Reading a nanobody interface on a Campylobacter DUF779 protein

The surface covered by this nanobody combined a helix, a small patch of strands and neighbouring loops, one of them rich in glycine. It belonged to a DUF779 domain-containing protein from an unclassified Campylobacter, and the sequence used may be just one domain. All structures and binding outcomes here were computational predictions, and none was measured.

Target: MLKASKNALDLIEKLKALYPNFIIYVSGGCCDGSALMVYDDFKLGENDYKLGEIENIGIFVHIKHYKAYLEGKNLELDATRGRGSEFSLDYELNEHFLLHSELCEI

Starting nanobody: QVQLVESGGGLVQSGDSLRLSCTASGRISSFNFLGWYRQAPGKRRELVADISGDGITIYADSVKGRFTISRDNTKDTVYLQMNSLKPEDTAVYYCNAYNEFTLREYWGKGTQVTVSS

Predicted complex (target, then binder):
Amino acid sequence: MLKASKNALDLIEKLKALYPNFIIYVSGGCCDGSALMVYDDFKLGENDYKLGEIENIGIFVHIKHYKAYLEGKNLELDATRGRGSEFSLDYELNEHFLLHSELCEI
Amino acid sequence: QVQLVESGGGLVQSGDSLRLSCTASGRISSFNFLGWYRQAPGKRRELVADISGDGITIYADSVKGRFTISRDNTKDTVYLQMNSLKPEDTAVYYCNAYNEFTLREYWGKGTQVTVSS
Repeated sequence: MLKASKNALDLIEKLKALYPNFIIYVSGGCCDGSALMVYDDFKLGENDYKLGEIENIGIFVHIKHYKAYLEGKNLELDATRGRGSEFSLDYELNEHFLLHSELCEI
Repeated sequence: QVQLVESGGGLVQSGDSLRLSCTASGRISSFNFLGWYRQAPGKRRELVADISGDGITIYADSVKGRFTISRDNTKDTVYLQMNSLKPEDTAVYYCNAYNEFTLREYWGKGTQVTVSS
């Protein structure tokens, strides 16, 4: 199950004001502070798995990453202050997304 | 650009074993996920087995207990040991490498495995 914090919902609304279409793509491992990347030009393929939607914004991850770290867990999309990747659309907002996972706490 | 070359495929009888190898032209230690997909005629390509850089293994339910994946970073090679082969294992097996930080993914050209009854 995928839910979102108020911080994540607020960042999504800021992004919607700037970009008509975008997705959020999970990069990196679940326990190492992976960057969640915001793209408006990402081409989804056969190995991209949809975790869910938050406010009509799709959240995706590679199937290998999903199966290794995320499958069967309660997930929360969150956001915080500070720049993430310069290649992510949220970089200029000085905010970035986080993904919290139950298994990373075990 | 990374090239992945599979070997070890062939024609075997039901119950036999095969070992597939995939050698990368670049360093496989830079890939977080290394593994194998397969595609049978008329079917979608499916994930068969995968091993992450921290050693987490993934197996399709249909191969659990029969197949074992391993990697040798000193030889830039990933292996798939396939035991107790069944005719339904017949497919082209593709090596796949994925870097979750750069989002780059590479495919081999495939190797045929045919299991006769």

Residues were numbered sequentially along each chain, without an antibody numbering scheme. At the start, the binder's CDR1 and CDR2 loops lay against the target's helix, around Lys64, His65, Ala68 and Tyr69. CDR3 reached across the target's strand residues Tyr25, Tyr39 and His62 to the loop at Ser27 and Gly28, while the binder's framework met the target's Glu46, Asn47 and Lys64. Each candidate was made by mutating the running best binder.

1. G53S/I58V, both in CDR2, scored above the starting design and became the running best. Position 53 made no lasting contact before or after. The shorter Val58 kept the target's Lys67 and Ala68 but let go of Lys64. Nearby, the binder's Ser52 gained a hydrogen bond to the target's Tyr69 and Asp54 settled against that ring, while Phe33 lost the target's Ala68. CDR2 may have seated better on the helix, though neither mutation could be credited alone.

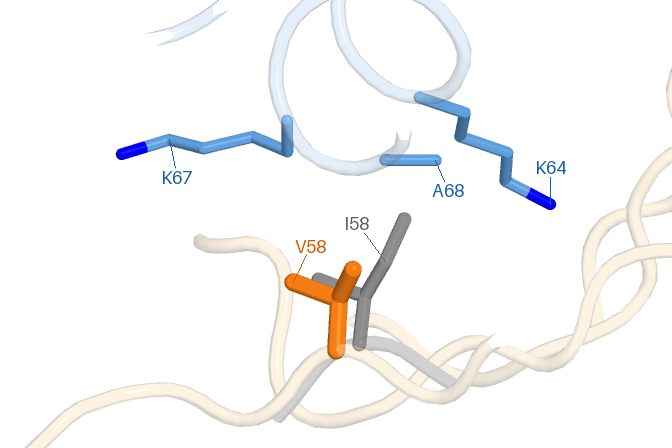
I58V beside the target's Lys64, Lys67 and Ala68, with the old side chain gray, the new one orange and target residues blue. Dashes in these pictures mark polar contacts in a single prediction; the text goes by what most predictions agree on, which may be fewer bonds.

2. E100D/L103I, in CDR3, scored level with the running best and was not kept. Asp100 preserved the glutamate's hydrogen bonds to the target's Ser27, Gly28 and His65. Ile103 still covered the target's Tyr25, Ser27 and Tyr39 and added Phe42. Elsewhere, the binder's Phe33 regained the target's Ala68, Val58 lost it, and Ser52 lost its bond to Tyr69. Keeping an acid at 100 and an aliphatic side chain at 103 apparently preserved what mattered.

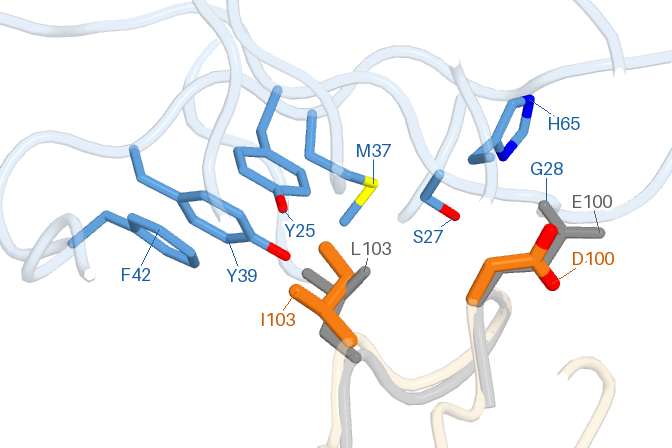
L103I and E100D with the target's Tyr25, Ser27, Gly28, Tyr39, Phe42 and His65.

3. D54T/Y98L/E105D scored far below the running best, and no reliable binding mode was predicted. In the binder, Asp54 had hydrogen-bonded to the target's Tyr69, Tyr98 had rested on its His62, and Glu105 had hydrogen-bonded to its Asn47 and His62. Losing a charge, an aromatic ring or some reach could each have been responsible.

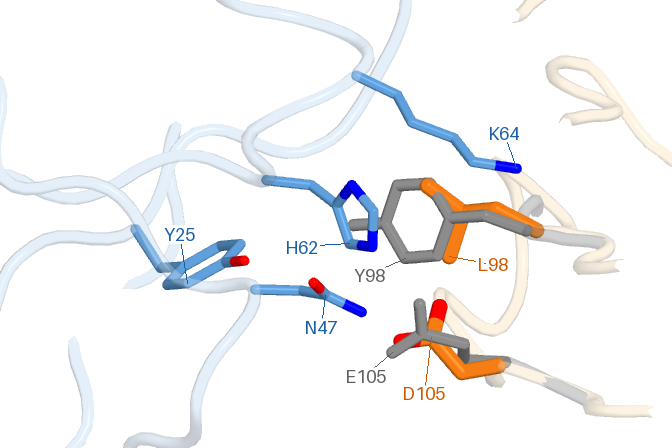
E105D and Y98L overlaid on the earlier pose, near the target's Tyr25, Asn47, His62 and Lys64.

4. F33H, alone in CDR1, fell far below the running best. The phenylalanine had nestled among the target's Lys64, His65 and Tyr69, and with histidine the complex could not be placed with confidence. Histidine is also aromatic, but smaller and more polar, so this face of the helix seemed to need a hydrophobic ring.

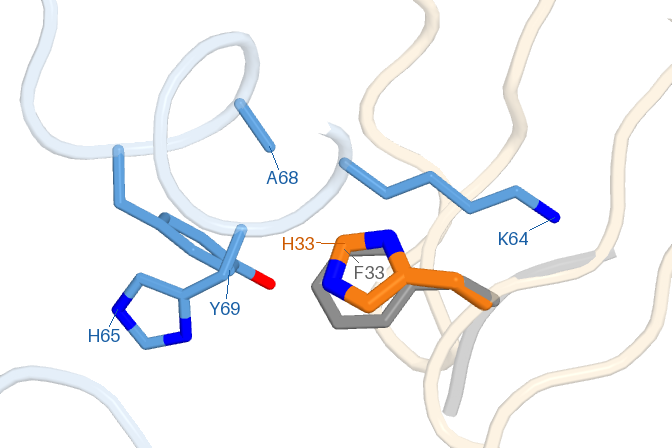
F33H superimposed on the earlier pose, with the target's Lys64, His65, Ala68 and Tyr69.

5. S52L/E100D scored well below the running best, with no dependable docking. The binder's Ser52 had hydrogen-bonded to the target's Tyr69, and Glu100 had held its glycine-rich loop and His65. Since E100D had been tolerated in candidate 2, suspicion fell on leucine, which was perhaps too bulky beside Tyr69.

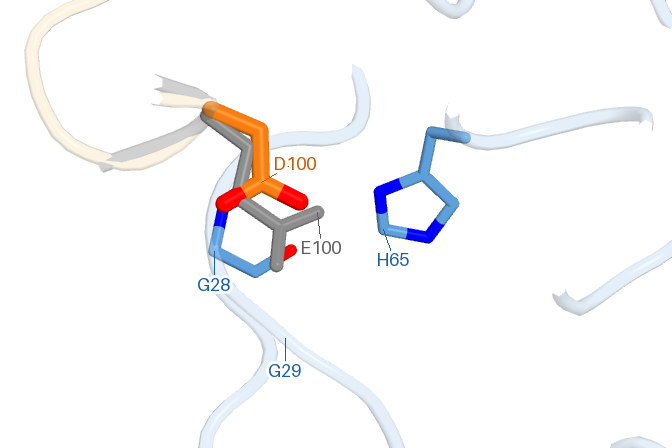
E100D near the target's Gly28, Gly29 and His65.

6. F33L/A97M/L103Y also landed far below the running best, leaving the orientation uncertain. It removed the binder's ring from the helix, enlarged a CDR3 alanine that had only grazed the target's Lys64, and put a bulkier side chain where Leu103 had met the target's Tyr25, Ser27 and Tyr39. Lost ring contact and crowding were both plausible causes.

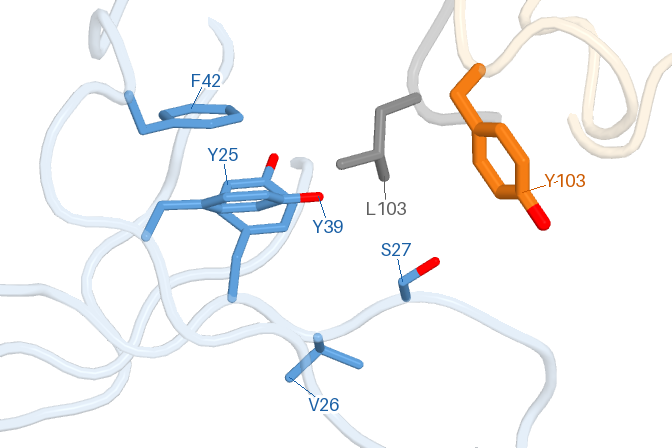
L103Y set on the earlier pose, beside the target's Tyr25, Ser27, Tyr39 and Phe42.

7. S30R/S52A/F101Y scored above the running best and replaced it. In CDR3, Tyr101 kept the phenylalanine's contacts with the target's Ser27 and Gly28 and added hydrogen bonds to the target's Asp32 and the backbone of Gly29. A hydroxyl suits such a loop, where backbone groups lie exposed beside a carboxylate. The binder's position 30 stayed clear of the target, and Ala52 gave up the serine's hydrogen bond, only brushing Tyr69. The tyrosine was the likeliest source of the gain, but it was never tested alone.

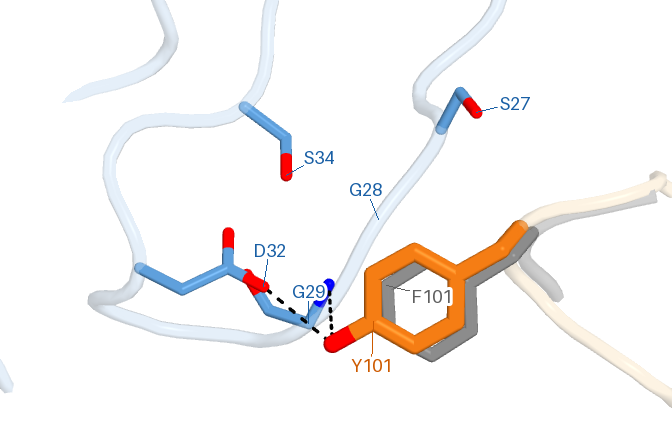
F101Y with the target's Ser27, Gly28, Gly29, Asp32 and Ser34.

8. L103T/E105A scored far below the new running best, and no convincing complex emerged. Threonine offered less hydrophobic surface to the target's Tyr25 and Tyr39, and alanine could not reproduce the glutamate's hydrogen bonds to its Asn47 and His62. Either loss might have loosened CDR3 from the strands.

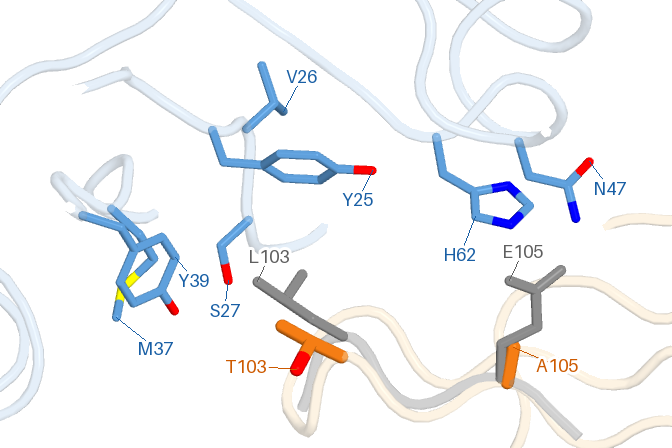
L103T and E105A overlaid on the earlier pose, with the target's Tyr25, Tyr39, Asn47 and His62.

9. F33S/D50Q dropped far below the running best, without a trustworthy placement. Both binder positions had served the target's Lys64: Phe33 lay against it, and Asp50 in CDR2 formed a salt bridge with it. A lysine offers a greasy stem and a charged tip, and this candidate probably catered to neither.

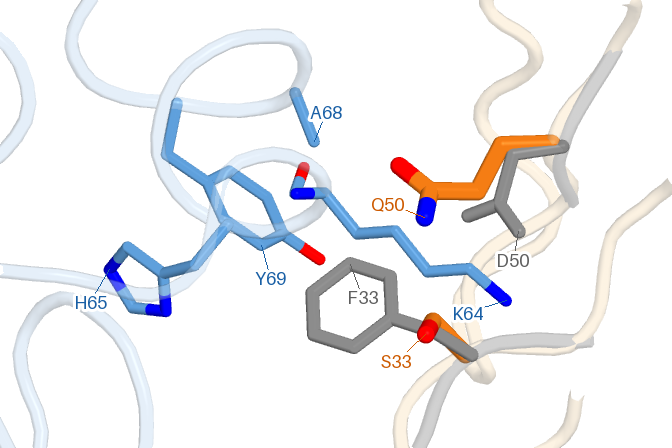
F33S and D50Q placed on the earlier pose, by the target's Lys64, His65, Ala68 and Tyr69.

10. G35Q/Y98S scored far below the running best, and its docking was unresolved. The binder's Gly35, in CDR1, had made only glancing contact with the target's Lys64, so glutamine may have crowded that lysine. Serine at 98 also removed the ring that had rested on the target's His62. The two effects could not be separated.

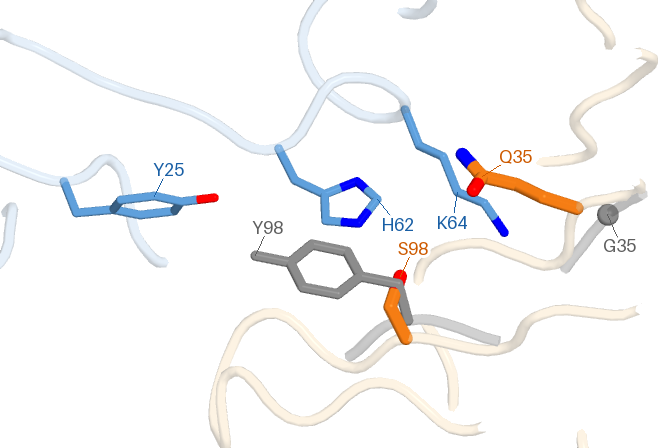
Y98S and G35Q superimposed on the earlier pose, near the target's Tyr25, His62 and Lys64.

11. I56E/E100T/L103I came in far below the running best, again lacking a reliable pose. Ile103 had been tolerated in candidate 2, which pointed toward the other mutations. Glu56 put a charge where the binder's isoleucine had lain on the target's Ala68 and Tyr69, and Thr100 removed the acid that had bonded to its His65.

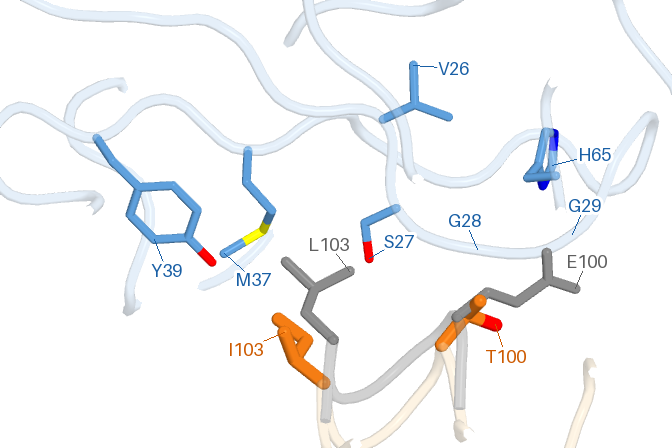
L103I and E100T on the earlier pose, with the target's Ser27, Gly28, Tyr39 and His65.

12. L34E/Y101E/E105L scored far below the running best and docked differently. The binder's residue 34, in CDR1, went from skimming the target's Lys64 to skimming its Phe42. Glu101 lost the tyrosine's hold on the glycine-rich loop, perhaps repelled by the target's Asp32. Leu105 traded hydrogen bonds with the target's Asn47 and His62 for nonpolar contact with Tyr39 and Phe42, which evidently did not compensate.

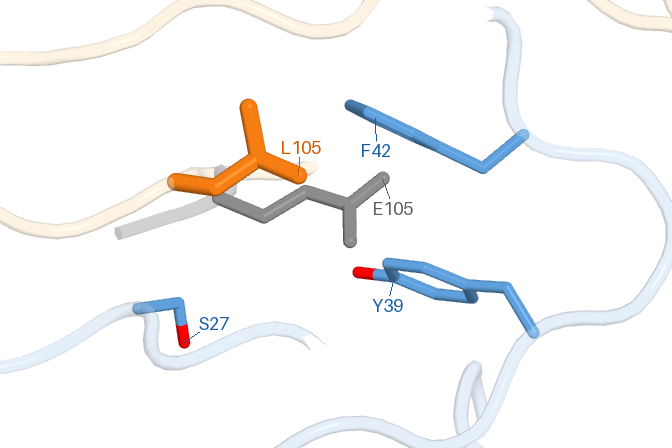
E105L with the target's Ser27, Tyr39 and Phe42, the old binder overlaid on the new pose.

13. G35F scored far below the running best, and the prediction settled on no clear arrangement. As a single mutation, it showed what candidate 10 could only suggest: a large side chain here was enough to upset the modelled complex. The binder's glycine probably left room for the target's Lys64.

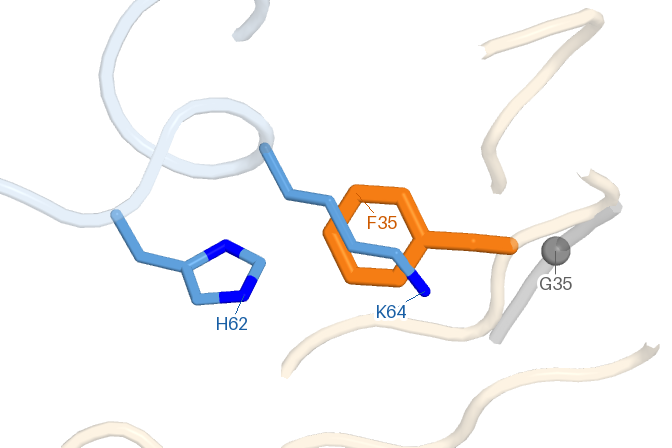
G35F laid over the earlier pose, next to the target's His62 and Lys64.

14. N32S, in CDR1, scored above the running best and was carried forward. Neither asparagine nor serine made persistent contact with the target, although the neighbouring Phe33 regained the target's Ala68. A subtle adjustment of the loop was possible, but that contact had also returned in candidate 2 without a net benefit, so the contacts did not fully explain the gain.

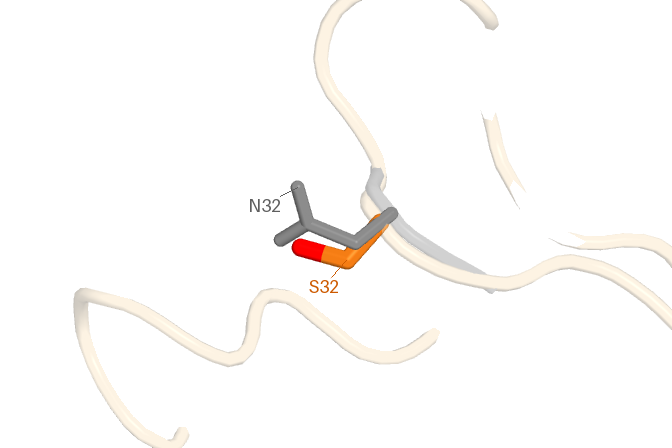
N32S, with no target residue close enough to be drawn.

15. E100S/L103M scored far below the running best. Ser100 still hydrogen-bonded to the target's Gly28 but lost Ser27 and His65. Met103 kept the leucine's partners and added the target's Phe42, while the binder's Leu47 and Asn96 no longer pressed against the target's Lys64. Losing the acid's link between loop and helix was a plausible cause, though methionine could not be cleared.

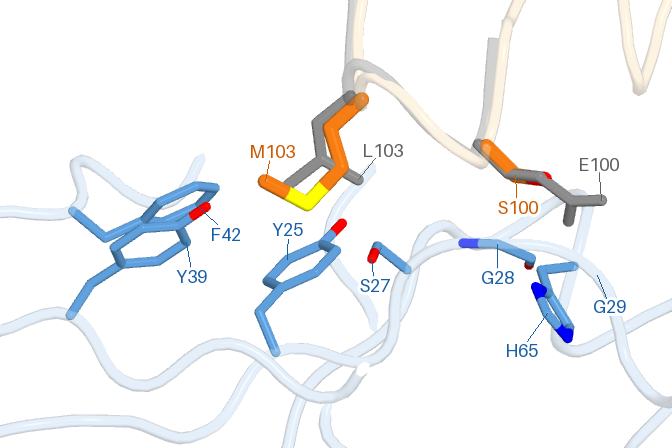
L103M and E100S with the target's Ser27, Gly28, Tyr39, Phe42 and His65.

16. D54L scored below the running best. The binder's aspartate had both hydrogen-bonded to the target's Tyr69 and lain against it, whereas leucine scarcely reached it. At this edge of the interface, the tyrosine seemed better served by a hydrogen-bond acceptor than by extra hydrophobic surface.

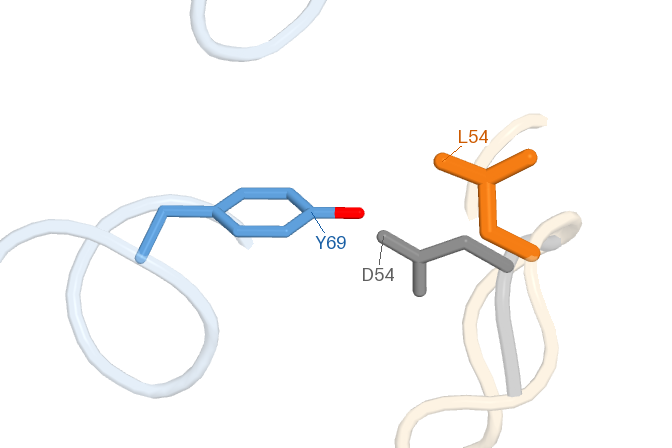
D54L beside the target's Tyr69.

17. Y98A scored far below the running best and yielded no credible binding mode. This isolated a position previously changed only in combination. The binder's tyrosine had lain against the target's His62, and leucine, serine and alanine had now all appeared in much poorer candidates. The ring probably supported that histidine, the shape of CDR3, or both.

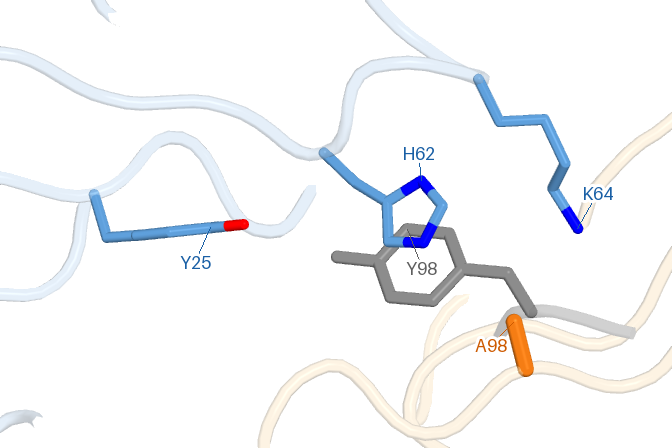
Y98A near the target's Tyr25, His62 and Lys64.

18. D50N fell far below the running best, with no secure placement on the target. Asparagine is almost the same size as aspartate but is neutral, so it could not keep the salt bridge to the target's Lys64. Together with the glutamine in candidate 9, this suggested that the charge itself mattered.

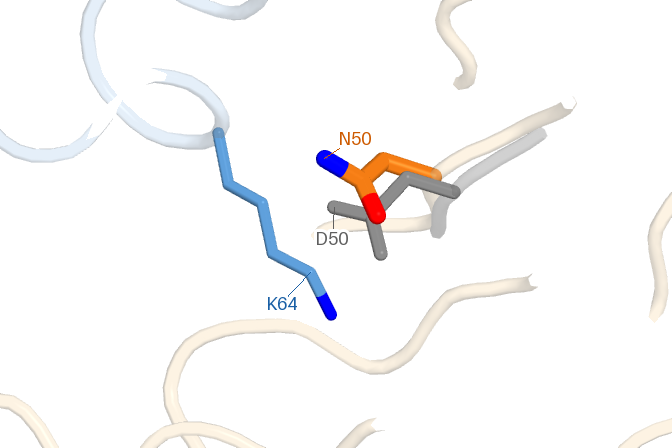
D50N overlaid on the earlier pose, beside the target's Lys64.

The overall best was candidate 14, carrying S30R/N32S/S52A/G53S/I58V/F101Y. It scored far above the starting design, and its interface was predicted with confidence.

Final nanobody: QVQLVESGGGLVQSGDSLRLSCTASGRISRFSFLGWYRQAPGKRRELVADIASDGITVYADSVKGRFTISRDNTKDTVYLQMNSLKPEDTAVYYCNAYNEYTLREYWGKGTQVTVSS

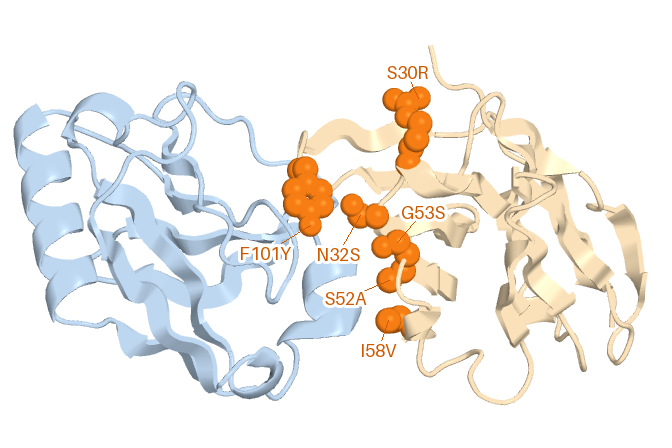
The whole final complex, with the target pale blue, the binder pale orange and side chains that differ from the start as orange spheres.

The predictions favored a binder built around the target's Lys64, with Asp50 supplying a negative charge, Phe33 a hydrophobic ring and Gly35 space. Further along the helix, they favored aliphatic side chains at binder positions 56 and 58, a small residue at 52 and an aspartate at 54 for the target's Tyr69. In CDR3, they favored Tyr98 against the target's His62, an acid at 100 for its His65, and Tyr101 for its Gly29 and Asp32. Leucine or isoleucine at 103 suited the target's Tyr25 and Tyr39, and Glu105 suited its Asn47 and His62, although the evidence for 52, 56, 58 and for 100, 101, 103 and 105 came only from combined mutations. The framework's Tyr37, Arg45 and Leu47, along with Asn96 in CDR3, also made contact but were never varied. The clearest things to avoid, for predicted binding, were neutralizing Asp50, filling the space at Gly35, making Phe33 polar, removing the ring of Tyr98 and, less severely, making Asp54 hydrophobic.